A nanobody against a Flavobacteriales CHAP domain

A phenylalanine projecting from a helix was the landmark of this site on a CHAP domain-containing protein from a Flavobacteriales bacterium. Valines lay around it, and a neighboring loop carried a lysine. All structures and binding effects described here were computed, and none was measured.

Target sequence: MSLSRIIEAAENHFNAYQKDCSGYLKKVAGDLFIDLPNYNANGLYDYLAGSPEWENLGKGQAGMTLAVVRAFEGLLVVAAKKESGHGHVAIIVGVEKDGTPLGYWGSIAGIGKKNARLTNSWAKKKFADISYYAYLGVLV

Starting nanobody: EVQLVESGGGLVQAGGSLRLFCAASGFTDRDGPTAWLRQAPGKRREWVALILSDDNKHYADSVKDRFTISRDNAKNTVSLQMNSLKPEDTAIYFCARQLEGGGVLWGQGTQVTVSS

Predicted starting complex, target first:
């Protein structure tokens, strides 16, 4: 799988799902033949954290660096944060020169973003608690 | 039109060194995020090194302390100095540059073969 195919899937579903962060992720993953359960963002967070198919890349600065390089390797990469009420998920596809990830996401509270700085998805003060996961597809 | 061209690959004995070059043309930004990746036969492509800014460099654990990524903005090139090469470093090496509109442009790759 390539980053170009991931971006194409993200572009294809954006208009239909830009107000639905978990639905958007599930549709993009489905195009890539990656099955995600029908959970909201908090449920997807728990699923990703417990799944042997998904590599936990960690949090904070180290997690962001691994997220970017896994996306460059052509893996589907998800940034996720659990919240009381509604959590949030975003697809990581790139990086700015300053190390800020670039992503695609839908937003329940507003309009989602395409290829945008992750600081538009979460306030910078919340970045230490964002977790990153990459799809490996290996069940060993 | 934007282009990336890798060079500097070849055959080298274990313990030897090579320097790879990634020449970029057509980009409006000379210091955009750039990575080296490699693909060995029968394996998926794996990340080797990433350069974001001059001092913001990251390496895969398998090459840390042996490989050095560098940028020459005057020549619009990114290079990879590879020291203490091992047979497991044998692969096609690709440079990848993030595009301004999104996505990643790949070079055609350069073969590195490390004999034991």

Residues are numbered sequentially along each chain, without an antibody numbering scheme. The nanobody's Ala35, Gln98 and Val104 met the target's Phe72, while its Trp47 and Leu50 lay against target Val69. In CDR1, Asp29 and Asp31 formed salt bridges with target Lys97. Each new design was built on, and compared with, the best so far, called the working design. All replacements were in the nanobody.

The first design, S53T/G103E, altered Ser53 in CDR2, which grazed target Lys97, and Gly103 in CDR3, which grazed target Ile7. It came out behind in the prediction. Thr53 packed against Lys97, but Glu103 found no lasting partner. The binder lost its Asp29 salt bridge, Trp47 hydrogen bond and Leu50 packing, which probably outweighed a new hydrogen bond from Gln98.

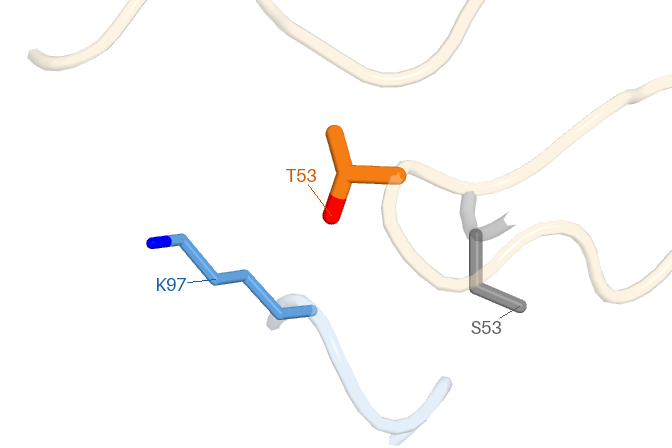
S53T beside target Lys97, with the old side chain gray, the new one orange and target residues blue. The close-ups each come from a single predicted structure, whose polar contacts are dashed; the text counts only contacts that most of the models share.

P33L/G103A replaced the CDR1 proline resting on target Val95, along with the glycine near target Ile7. This was a far poorer predicted binder, with no reliable placement on the target. Proline restrains a backbone and glycine frees it, so either replacement could have reshaped a loop.

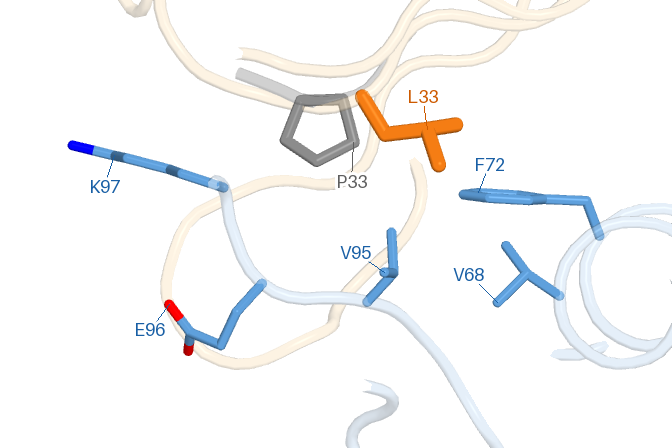
P33L with target Phe72, Val95 and Lys97.

In G32P/L50P, prolines took over from Gly32, at the edge of target Lys97, and Leu50, against target Val69. The pair was predicted to weaken binding greatly, and the model could not settle on a complex. Proline lacks a backbone NH and may have disturbed the strand at position 50.

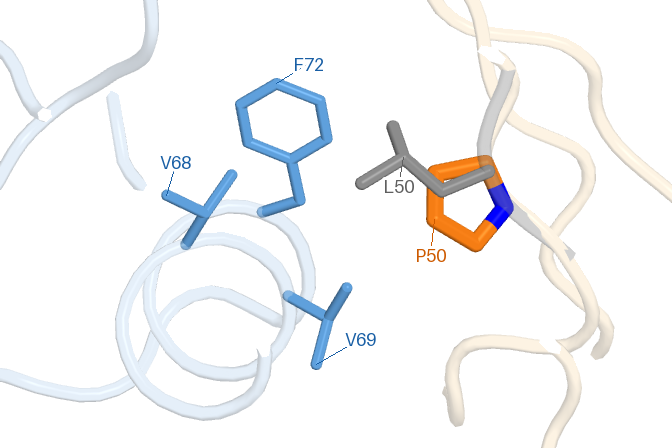
L50P laid onto the earlier design's pose, near target Val68, Val69 and Phe72.

D31E/L52F lengthened an acid paired with target Lys97 and enlarged the CDR2 leucine touching target Val95. The design fell far behind in the prediction, its orientation uncertain. The charge was preserved, leaving the longer acid or the rigid ring as possible misfits.

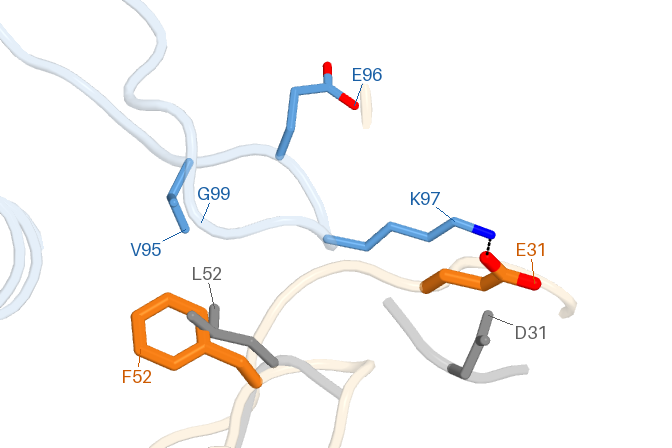
L52F and D31E near target Val95, Lys97 and Gly99.

D31F/S53R changed both the bridging aspartate and the serine beside target Lys97. Predicted binding was much weaker, and no dependable arrangement emerged. Removing a negative charge and adding a positive one plausibly made this surface less hospitable to the lysine.

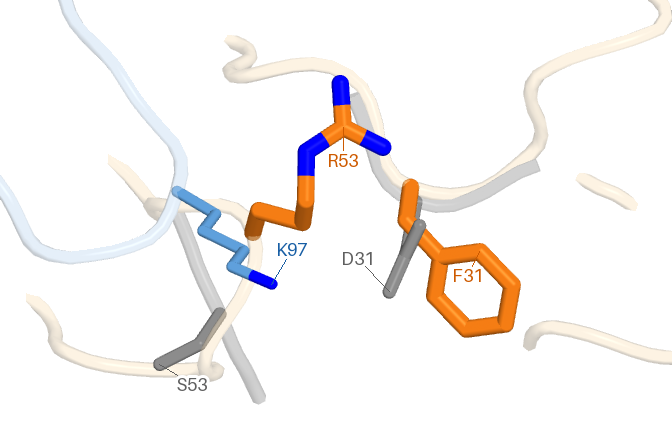
D31F and S53R around target Lys97.

P33Y/L50M addressed the residues covering target Val95 and Val69, respectively. It too was a much poorer predicted binder, lacking a trustworthy pose. Tyrosine may have been too bulky for the proline's place, although the methionine could also have contributed.

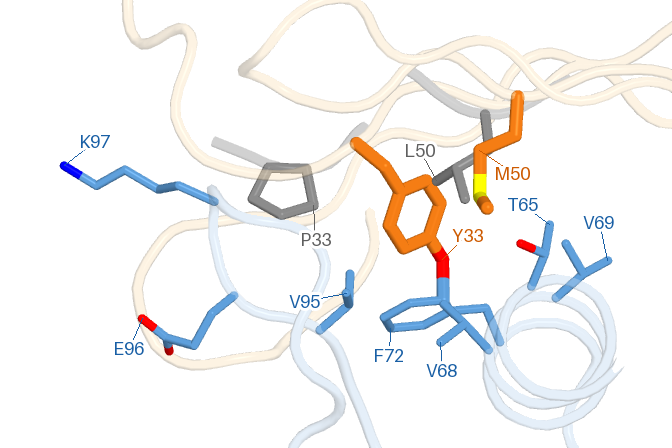
P33Y and L50M with target Val69, Phe72 and Val95.

L52F/G101R combined a ring in place of the leucine on target Val95 with an arginine in place of a CDR3 glycine skimming target Asn115. It came out far behind in the prediction and could not be positioned with confidence. Both designs containing Phe52 had now fared badly, casting suspicion on the ring.

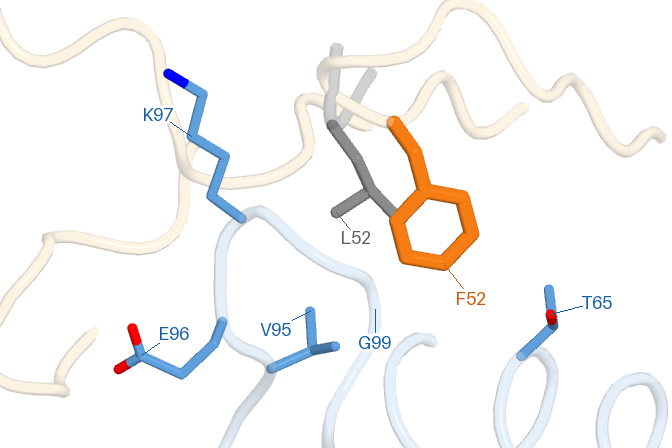
L52F near target Val95, Lys97 and Gly99.

E100D/G102A changed two CDR3 residues: Glu100, which had no stable partner, and Gly102, which brushed target Ile7 and Asn115. The replacements were predicted to weaken binding. Neither new residue held a contact, and so little had changed at the interface that the cause remained unclear.

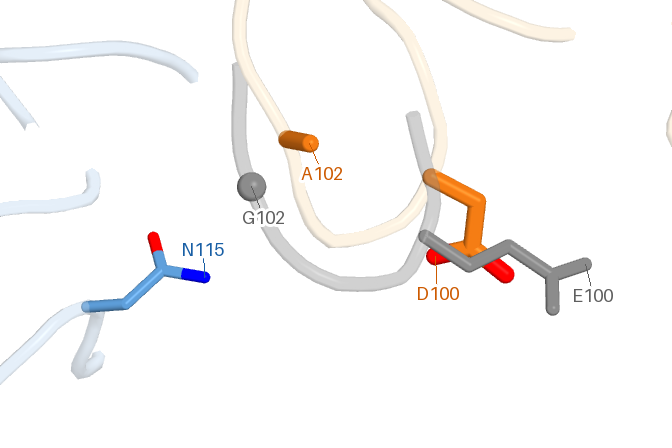
G102A and E100D near target Asn115.

D29R/P33L reversed the charge of an aspartate bridging to target Lys97 and again exchanged the proline on target Val95. The result was a far poorer predicted binder with no credible docking geometry. Repulsion from the lysine was one likely cause, and the loss of proline another.

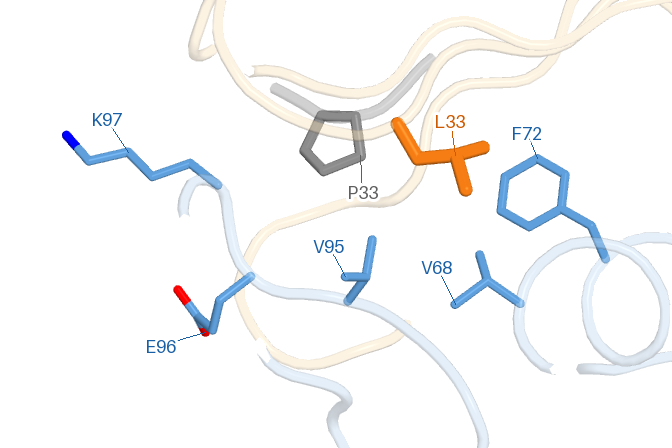
P33L beside target Val95, Glu96 and Lys97.

G101R/V104F altered the glycine skimming target Asn115 and the CDR3 valine lying on target Leu3 and Phe72. It came out ahead in the prediction and became the working design. Phe104 kept both of the valine's partners and reached target Ala71, while Arg101 still only grazed Asn115. The binder's Leu50 and Ala96 also met Phe72, and Ser53 formed a backbone hydrogen bond with target Lys97, though Leu52 left target Val95. Fuller coverage of the hydrophobic patch was the likeliest explanation, but neither replacement was tested alone.

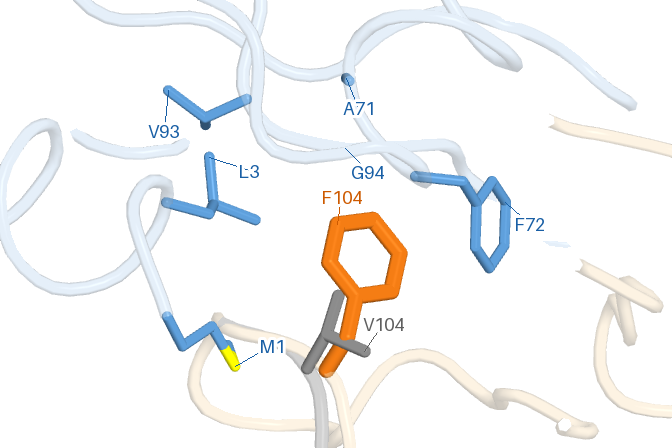
V104F among target Leu3, Ala71, Phe72 and Val93.

L50T/S53E replaced the leucine now spanning target Val69 and Phe72 and the serine bonded to target Lys97. Binding was predicted to weaken sharply, and the pose became uncertain. Threonine offered less hydrophobic surface, and any attraction between glutamate and lysine apparently failed to compensate.

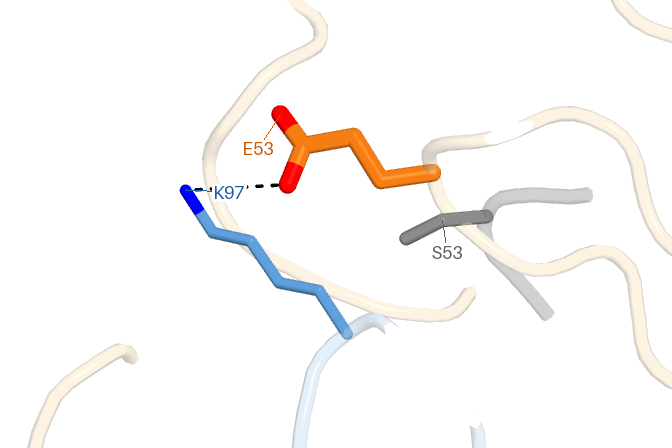
S53E next to target Lys97.

L50K/A96I changed two residues touching target Phe72, the same leucine and an alanine at the base of CDR3. This design finished far behind in the prediction, without a convincing complex. A charge would be costly to bury there, and isoleucine may have crowded the ring.

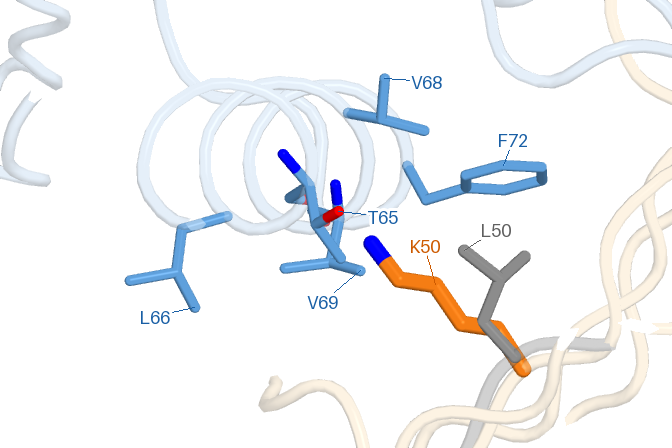
L50K laid onto the earlier design's pose, facing target Val69 and Phe72.

P33M/R101Q exchanged the proline, now on target Val95 and Lys97, and the arginine at the fringe of target Asn115. It was a much poorer predicted binder whose placement was unresolved. Given how little the arginine touched, the missing proline seemed the more probable cause.

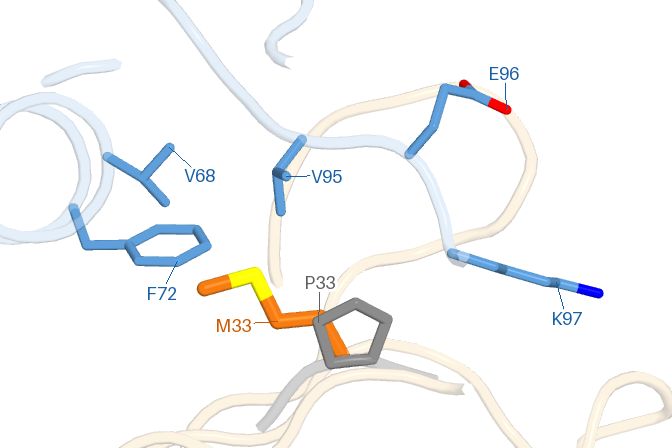
P33M with target Phe72, Val95 and Lys97.

L52M/G102I replaced a leucine now against target Gly99 and a glycine just reaching target Asn115. The pair was predicted to strengthen binding and was carried into the working design. Met52 recovered the contact with target Val95, while Ile102 packed on target Met1 and Leu3 and formed a backbone hydrogen bond with target Ser4. These gains seemingly outweighed losses that included the Ser53 backbone bond. Flexible methionine may have fitted where phenylalanine could not.

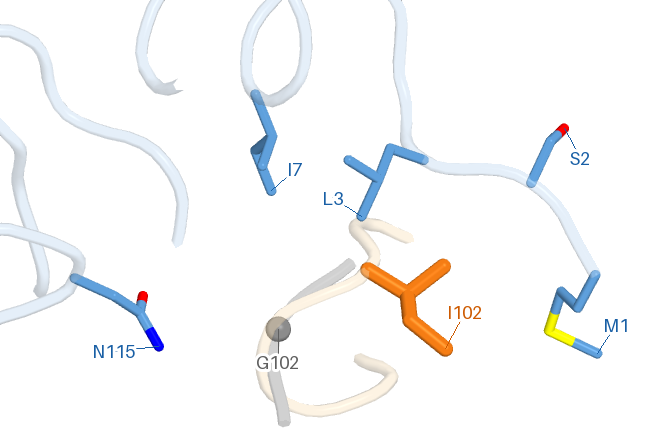
G102I near target Met1, Leu3 and Ile7.

D31N/L99R neutralized an aspartate paired with target Lys97 and put a charge in place of a CDR3 leucine resting on target Met1. It came out far behind in the prediction. Asn31 made a hydrogen bond in place of the salt bridge, Arg99 had no steady partner, and Ile102 lost its bond to target Ser4. Giving up both an ion pair and a hydrophobic contact probably cost more than small gains elsewhere repaid.

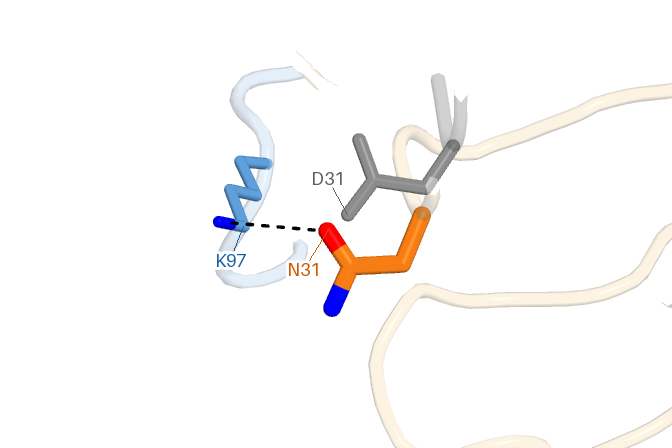
D31N beside target Lys97.

S53G/I102P removed the serine side chain lying on target Lys97 and replaced the isoleucine engaged with target Met1, Leu3 and Ser4. This was a better predicted binder and became the working design. Gly53 restored the backbone hydrogen bond with Lys97, and Pro102 packed on target Ile7 and Asn115 instead of the isoleucine's partners. The binder's Asp31, Pro33 and Leu37 also gained packing, while Gln98 and Phe104 lost some. Glycine may have eased the approach of the two backbones while proline stiffened CDR3, but their contributions could not be separated.

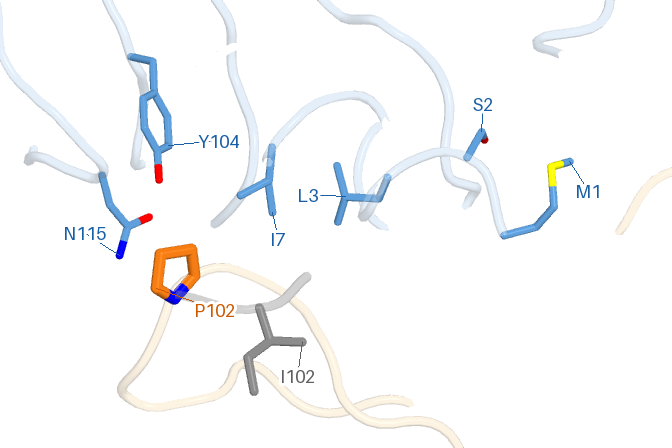
I102P with target Leu3, Ile7 and Asn115.

G32L/H58I changed a CDR1 glycine with no persistent contact and a CDR2 histidine on target Thr65. It came out about level in the prediction, and the working design stayed as it was. Ile58 kept the Thr65 contact, and Leu32 merely brushed target Lys97. The binder's Phe104 and Trp106 gained contacts while Leu37 lost one, with no evident net benefit.

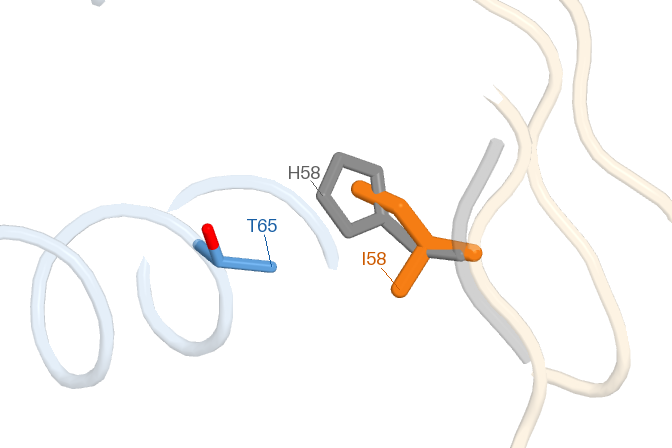
H58I against target Thr65.

P33I/D54R replaced the proline lying along target Val95, Glu96 and Lys97 and a CDR2 aspartate at the margin of target Lys97 and Asp98. It was predicted to weaken binding greatly. Ile33 reached target Phe72, but Arg54 held no contact, and both CDR1 salt bridges to Lys97 disappeared. A shifted loop or the added positive charge could have broken them.

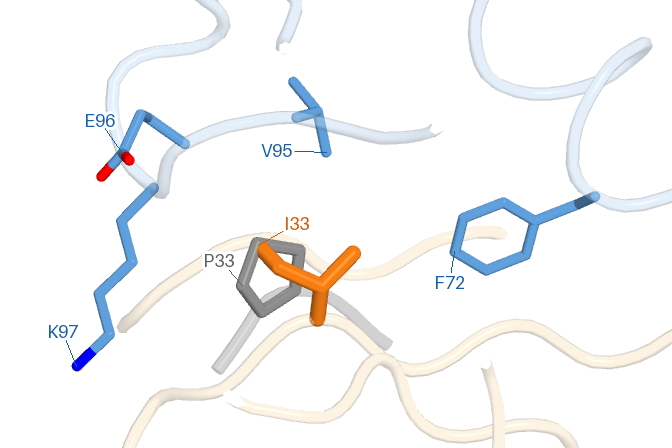
P33I with target Phe72, Val95, Glu96 and Lys97.

The best design overall carried L52M/S53G/G101R/G102P/V104F relative to the start. It was a far better predicted binder than the starting nanobody, with a confidently modelled interface.

Final nanobody: EVQLVESGGGLVQAGGSLRLFCAASGFTDRDGPTAWLRQAPGKRREWVALIMGDDNKHYADSVKDRFTISRDNAKNTVSLQMNSLKPEDTAIYFCARQLERPGFLWGQGTQVTVSS

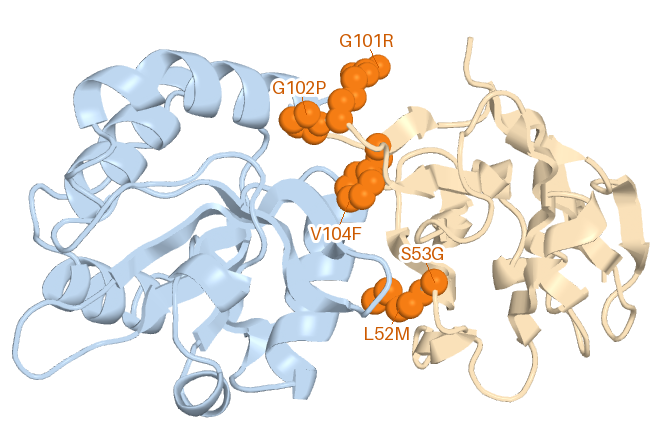
The final complex, with the target pale blue, the binder pale orange and side chains differing from the start as orange spheres.

The predictions favored a hydrophobic enclosure for target Phe72, supplied by the binder's Ala35, Leu37, Leu50, Ala96, Phe104 and Trp106, with Trp47 alongside on target Val69 and Glu73. At target Lys97 they favored aspartates at binder positions 29 and 31 and glycine at 53, whose backbone bonded to the lysine's. Target Val95 was best served by the binder's Pro33, a flexible Met52 and a backbone hydrogen bond from Gln98, while Pro102 suited the edge at target Ile7 and Asn115. Positions 32 and 58 appeared more tolerant.

Because replacements came in pairs, the warnings were inferences. Every design that replaced the binder's Pro33, Leu50 or either CDR1 aspartate fell far behind in the prediction, as did those with a ring at 52. The predictions also argued against side chains larger than serine at 53, positive charge near target Lys97, and polar residues over the hydrophobic patch around target Phe72.